# A nanobody against a SiaC family protein

The target was a SiaC family regulatory phosphoprotein domain-containing protein from Marinoscillum, possibly just one domain of it.

Target sequence: MTVNQHSSRPYNLDSLSLMVSHFGTRVIEPTPKTPFVCYDEFNQVLMVKGNSTNPDMQKFYHEILTDVKANLEETDQLTVSFYFQNINTSTAKVLFDFFKYLRSMRAVGKRIHVIWSAEADNEMMETGRDFAEIYDMDFHYLAA

Starting nanobody: EVQLVESGGGLVQAGGSLRLSCVASGIIYGNFFMAWYRQPPGNERDWVATIAFNGTRTADSVKGRFTVSRDNAKNTLYLQMNSLEPEDTATYYCWDLFLDIWGQGTLVTVSS

A model of the two together, with the target as the first chain:
């Protein structure tokens, strides 16, 4: 049977970004080189999915992460969920700085949950484990 | 590997009720965006309902009869189906929008 629909979307399905925007959360739509980003301030959830390979990803993430950090300083927890297809050196630098920040927030008593998802047999899973080890953080790993 | 498993389907008479469950292995607290879809025999999958952190949305065709909910402690998504009609006959699937993974489905047959 070649009609396995696991990788295809049902008829009339809205895009991930459009479906999510119906709930009033802040959404950045994906492009071929920049990821989908969703930040829910009320529930303190940040979600990032896709390619993160534009030359200046520091600029891409600056405003959303500034808001995430400001809000975390006034709350007691944050959940961050990453599902990258590819990242470049620019993104890696952003992630190093962000995880360093999250570690410092954990040290002052904030509850930080990091979920790292990757497709089976994808090198991105090892990348997540490397970040977790470098910053002595416990990630929750999901093989999708 | 994350898996979604639906259950609770079966044969029910028109006017009856069923509750479907979708259990997610390996997903932690606060599954972010989950949905129910259904595929009537010989037709395309149709959106039924979506649940997020801060609310739910339900298709007009089932509004007032179906309610989506979840139990984060059990990593379980629910679809409560009331006042079932023969037109509700379909295979019902749960879908994690973020991970883009589907369950195998559970068959609901509503007889007159």

Both chains are numbered sequentially, without an antibody numbering scheme. The site combined a helical stretch of the target, L16 to F23, with largely hydrophobic strands bearing V45, M47, Y83, I115 and L142. All structures and effects were calculated, and none was measured in an experiment. Each trial applied one or more swaps to the incumbent, the best design up to that point.

## The binder loops across the site

Trial 1 combined F32S, N54Y and L99M, and predicted affinity fell sharply. Binder F32 had packed against target V45, M47, T79 and I115, binder N54 had hydrogen-bonded to the backbone of target F23, and binder L99 had rested on target Y83 and A144. With all three loops altered and no reliable pose, no single swap could be blamed.

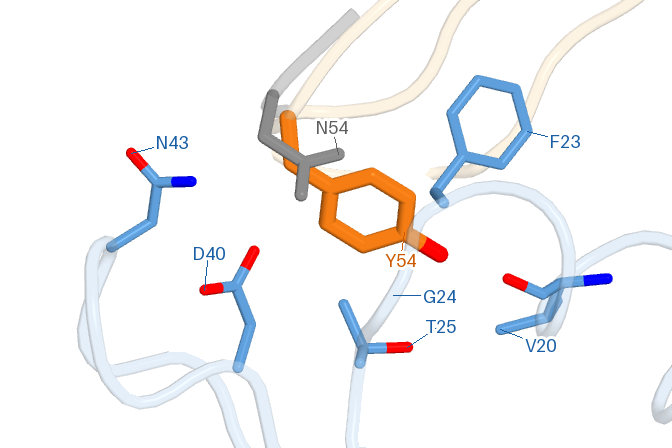
N54Y, overlaid on the earlier pose near target F23, T25 and D40, with the old side chain gray, the new one orange and target residues blue. The close-ups each come from a single predicted structure, whose polar contacts are dashed; the text follows the consensus of the predictions, so the two can differ.

Trial 2 tested F32N alone, which was predicted to be neutral. The small, polar asparagine gave up the ring's hydrophobic packing and only grazed target M47. The contacts did not explain why this cost so little, and the starting design stayed in place.

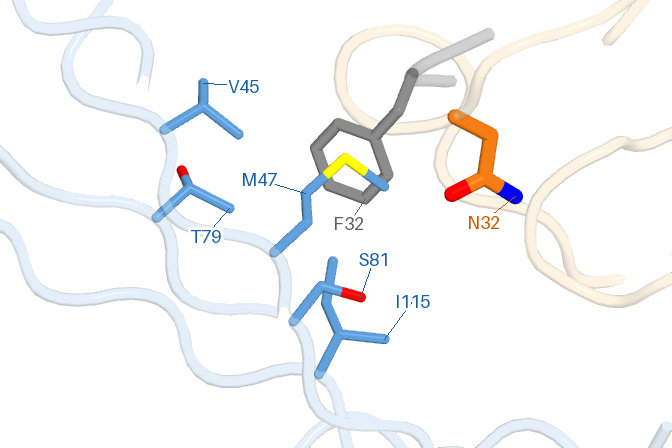
F32N beside target V45, M47, T79 and I115.

## CDR3 between helix and strands

In trial 3, L97R with D100G was predicted to be severely deleterious. Binder L97 had lain against target L16 and M19, while D100 had only brushed target K49. The variant had no trustworthy pose. A charge on that greasy patch may have been costly, though glycine could also have loosened the loop.

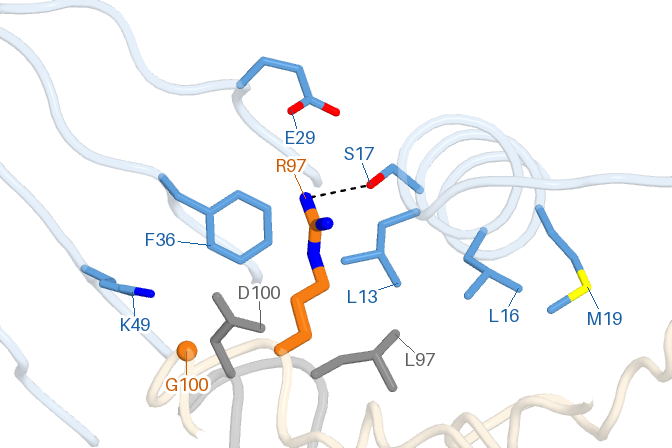
L97R and D100G near target L16, M19 and K49.

Trial 4 brought together G26M, F98V and D100E, and came out far behind in the prediction. Binder F98 had packed on target M47, V48, K49, S81 and Y83, with a backbone hydrogen bond to K49, whereas G26 and D100 had been peripheral. No dependable pose emerged, perhaps because valine could not fill the ring's space.

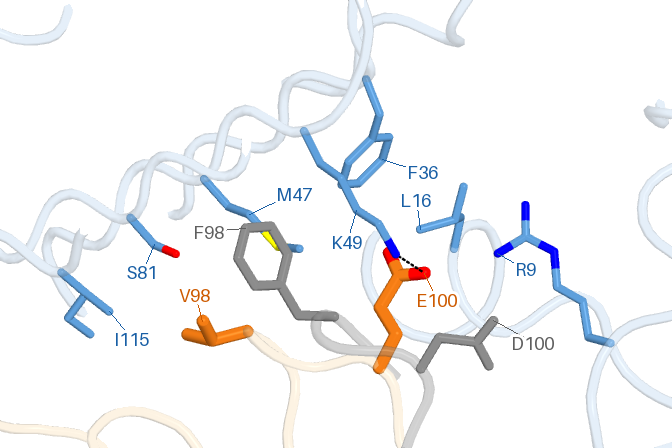
F98V and D100E near target M47, K49 and S81.

Trial 5 paired F98L with D100E and was predicted to destabilize the complex greatly. Leucine kept more hydrophobic bulk than valine, yet the pose was again unresolved. This suggested a need for an aromatic ring, although D100E, present in both trials, could not be excluded as the cause.

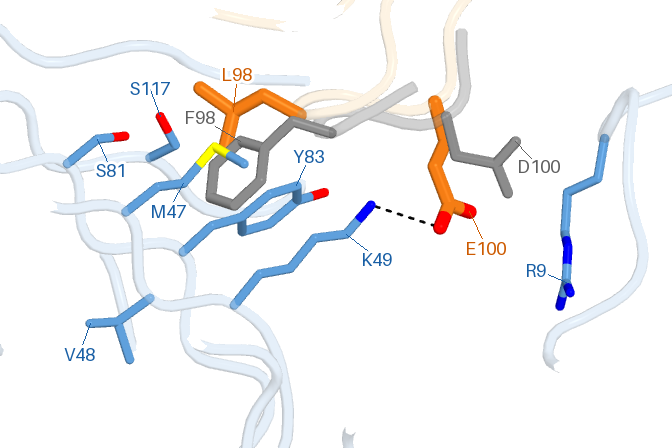
F98L and D100E near target M47, K49 and Y83.

F98W, in trial 6, was predicted to be tolerated. Tryptophan kept most of the packing and the backbone bond, reached target L16 and F36, and hydrogen-bonded to target S81. The pocket appeared to accept a larger ring without rewarding it, so F98 remained.

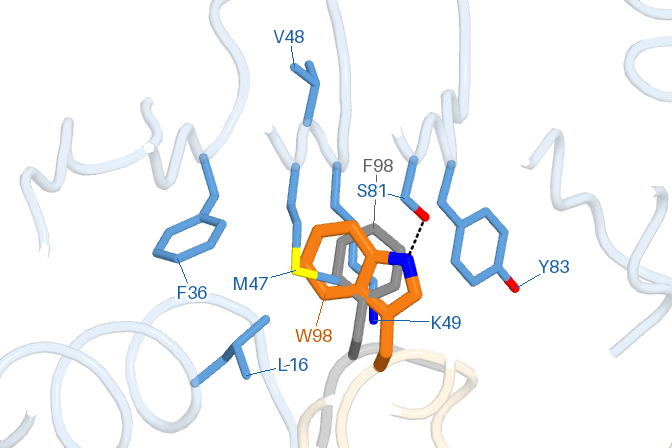
F98W among target L16, F36, M47, S81 and Y83.

## CDR1 and CDR2 around the helix

Trial 7 combined F32N and F33P, and predicted affinity rose. Binder F33 had covered target V20, C38 and M47; proline instead met L16 and M47, while N32 again only skimmed M47. The pose shifted, bringing binder N31 onto target V45 and costing binder N54 its hydrogen bond and binder F53 its contact with V45. Since F32N alone had been neutral, proline seemed to make the difference, possibly by stiffening and reseating the loop. This variant became the incumbent.

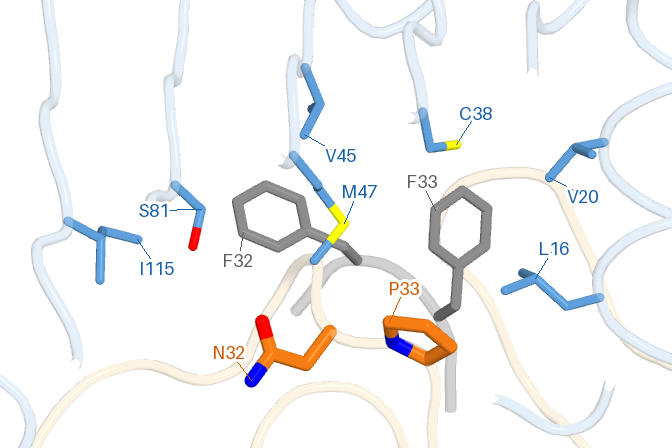
F33P and F32N near target L16, V20, V45 and M47.

In trial 8, R57K left predicted affinity essentially unchanged. Binder R57 had no stable contact in the shifted pose, and lysine lay against target H22 and F23. Exchanging one long cation for another there seemed to matter little, and the swap was not kept.

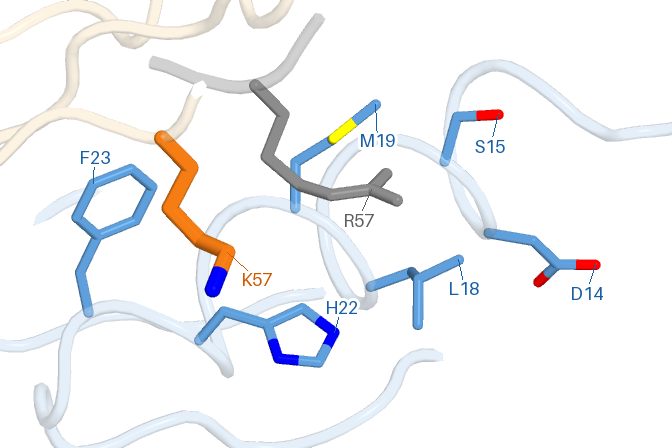
R57K beside target H22 and F23.

Trial 9 introduced G55R, which was predicted to be beneficial. Glycine had scarcely reached target F23. Arginine packed on it, hydrogen-bonded to its backbone and formed a salt bridge with target D40, while binder Y29 and F53 gained contacts with target T79 and V45, respectively. A long chain with a charged tip plausibly suited this meeting of ring and acid, and R55 was carried forward.

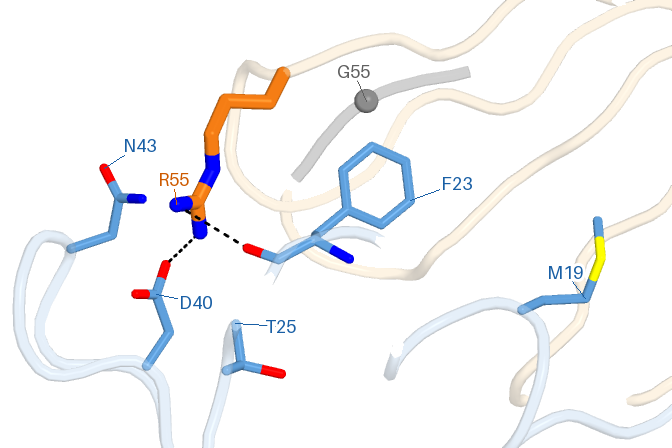
G55R near target F23, T25 and D40.

## The helix face and the strand edge

With T50S and L99F in trial 10, predicted affinity dropped steeply. Binder T50 had touched target M19 and F23, but serine, lacking a methyl group, kept only M19. Binder F99 added target S117 and L142 to leucine's contacts. The pose moved, and binder F53 lost both its packing on target V20 and a backbone hydrogen bond to target N43. Either swap might have upset the fit.

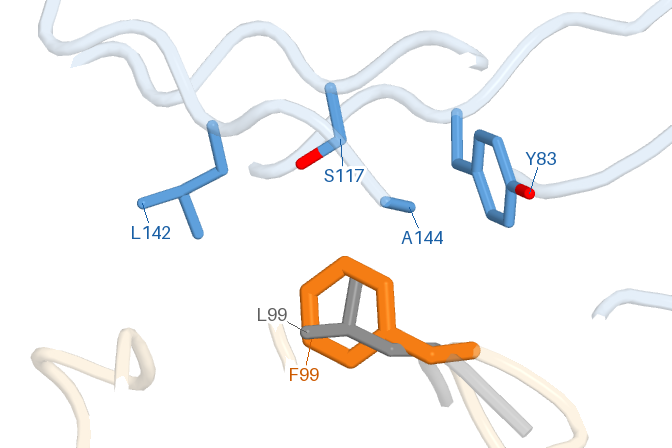
L99F against target Y83, S117, L142 and A144.

L97W, the sole swap of trial 11, was predicted to be highly damaging. Tryptophan kept target L16, left M19, and reached L13, F36, M47 and K49. Elsewhere, binder P33 lost target V20, binder T50 lost target F23, and binder F53 lost its bond to target N43. The bulky ring probably made its extra contacts at the expense of the other loops.

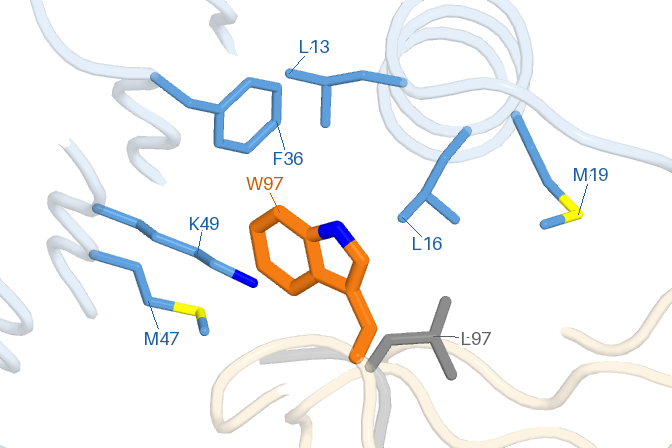
L97W among target L13, L16, F36, M47 and K49.

## The surfaces facing CDR1 and CDR2

Trial 12 joined N31F, A52F and R57K, and came out ahead in the prediction. Binder N31 had touched only target V45, whereas F31 also covered M47, T79, S81 and I115, much of the patch once held by binder F32. Binder F52 extended alanine's contact with target F23 to V20, T25 and C38. Binder K57 kept the H22 and F23 contacts that arginine had by then regained, and R55 added a hydrogen bond to target T25. Given the earlier neutrality of R57K, the two rings likely helped by covering hydrophobic surface, but neither was tested alone. All three swaps entered the incumbent.

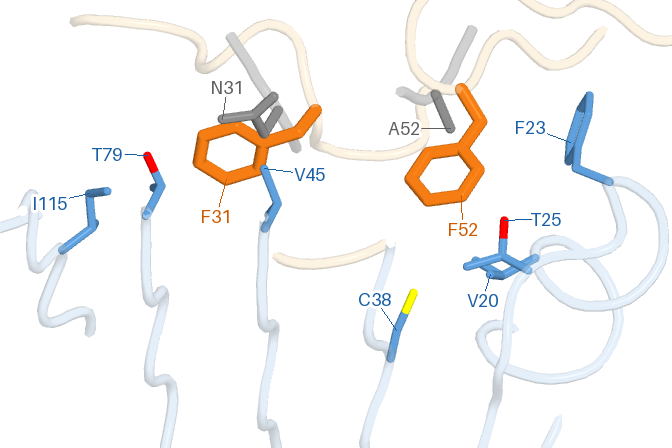
N31F and A52F near target V20, F23, C38, V45 and I115.

Trial 13, N54D with T58Y, was predicted to be neutral. Neither binder position had a lasting target contact before or after, which probably explained the indifference. Neither swap was retained.

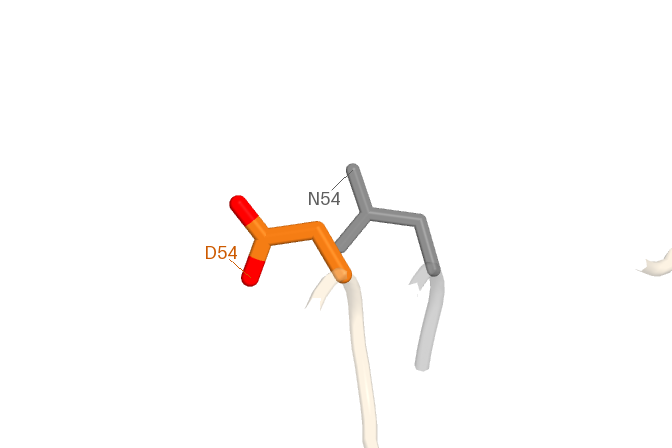
N54D, with no target residue close enough to draw.

Trial 14 combined Y29W and F52Y and was predicted to destabilize the complex. Binder Y29 had packed on target I115 and L142, while tryptophan found no steady partner. Binder Y52 hydrogen-bonded to target D40 but left V20 and C38, and binder R55 lost its bond to target T25. The new polar contact apparently did not repay these losses, though the swaps could not be separated.

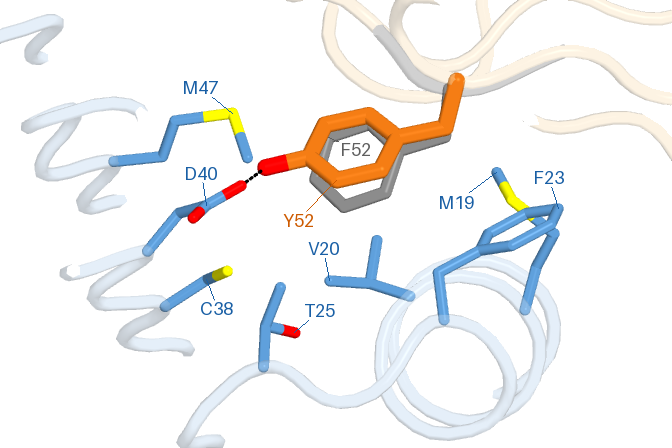
F52Y near target V20, F23, C38 and D40.

For N54D alone, in trial 15, predicted affinity held level. The position still made no steady contact, and binder W47 slipped off target M19 without evident cost. The incumbent stood.

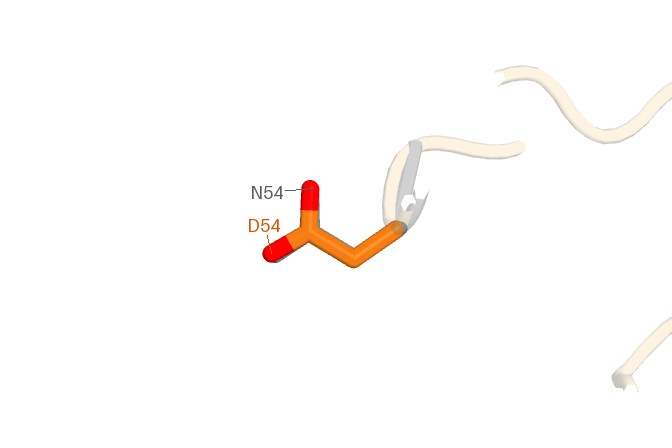
N54D, drawn without target residues because none lay close enough.

## The polar rim and the strand face

In trial 16, F53Y with W95D was predicted to be deleterious. Binder F53 had packed on target D40, N43 and V45; tyrosine hydrogen-bonded to D40 and left V45. Binder W95 had barely met target Y11, and aspartate held no contact. Despite new contacts with target N4 and H22, binder R55 lost its salt bridge and its bond to T25. The hydroxyl may have competed for D40, or removing tryptophan may have unsettled the nanobody itself.

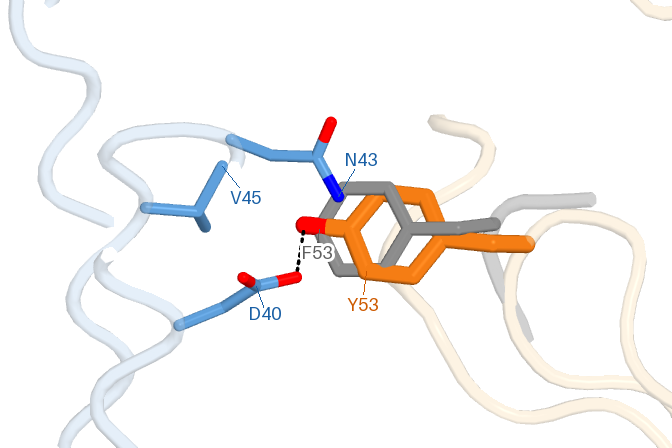
F53Y beside target D40, N43 and V45.

Trial 17 made Y29I, F52M and F98E, and predicted affinity plunged. Three binder rings were removed, from target I115 and L142, from the patch around target F23, and from the pocket by target M47 and Y83. No credible pose remained. Burying glutamate was a plausible culprit, but it was not isolated.

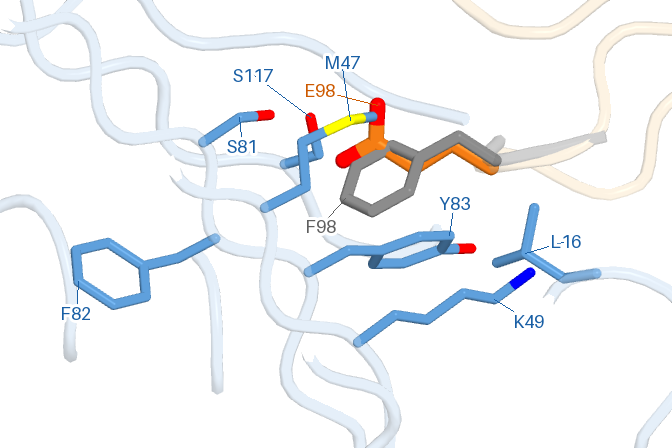
F98E, overlaid on the earlier pose near target M47, K49, S81 and Y83.

## What the target wanted

The best design came from trial 12. It carried N31F, F32N, F33P, A52F, G55R and R57K, and finished far ahead of the start in the prediction, with a confidently modelled interface.

Final nanobody: EVQLVESGGGLVQAGGSLRLSCVASGIIYGFNPMAWYRQPPGNERDWVATIFFNRTKTADSVKGRFTVSRDNAKNTLYLQMNSLEPEDTATYYCWDLFLDIWGQGTLVTVSS

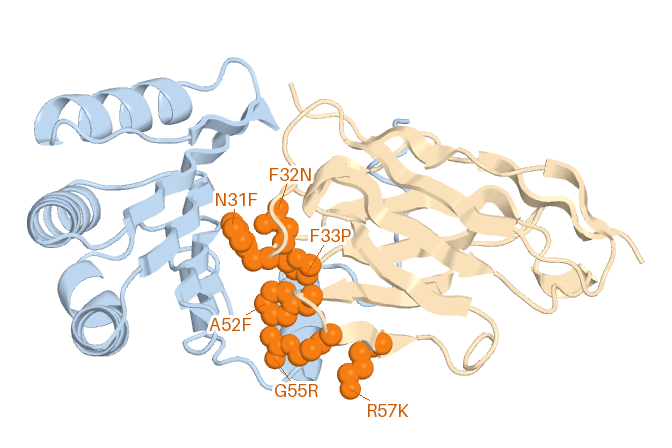
The final complex, with the target pale blue, the binder pale orange and side chains changed from the start as orange spheres.

The predictions favored aromatic binder residues over the target's hydrophobic surfaces: F31 on V45, M47 and I115, F52 on V20, F23 and C38, and phenylalanine or tryptophan at 98 between M47 and Y83. Near target L16, they favored a compact proline at 33 and a leucine at 97. At the rim, they favored arginine at 55, bridging target F23 and D40. Binder positions 32, 54 and 57 accepted the polar swaps tested singly.

The clearest thing to avoid was tryptophan at 97. More tentatively, because the swaps came in groups, the predictions disfavored charge at 97, non-aromatic residues at 98, and tyrosine at 52 or 53, where bonding to D40 accompanied lost packing and weakened R55 contacts. Added contacts seemed worthwhile only when the interface as a whole still fitted.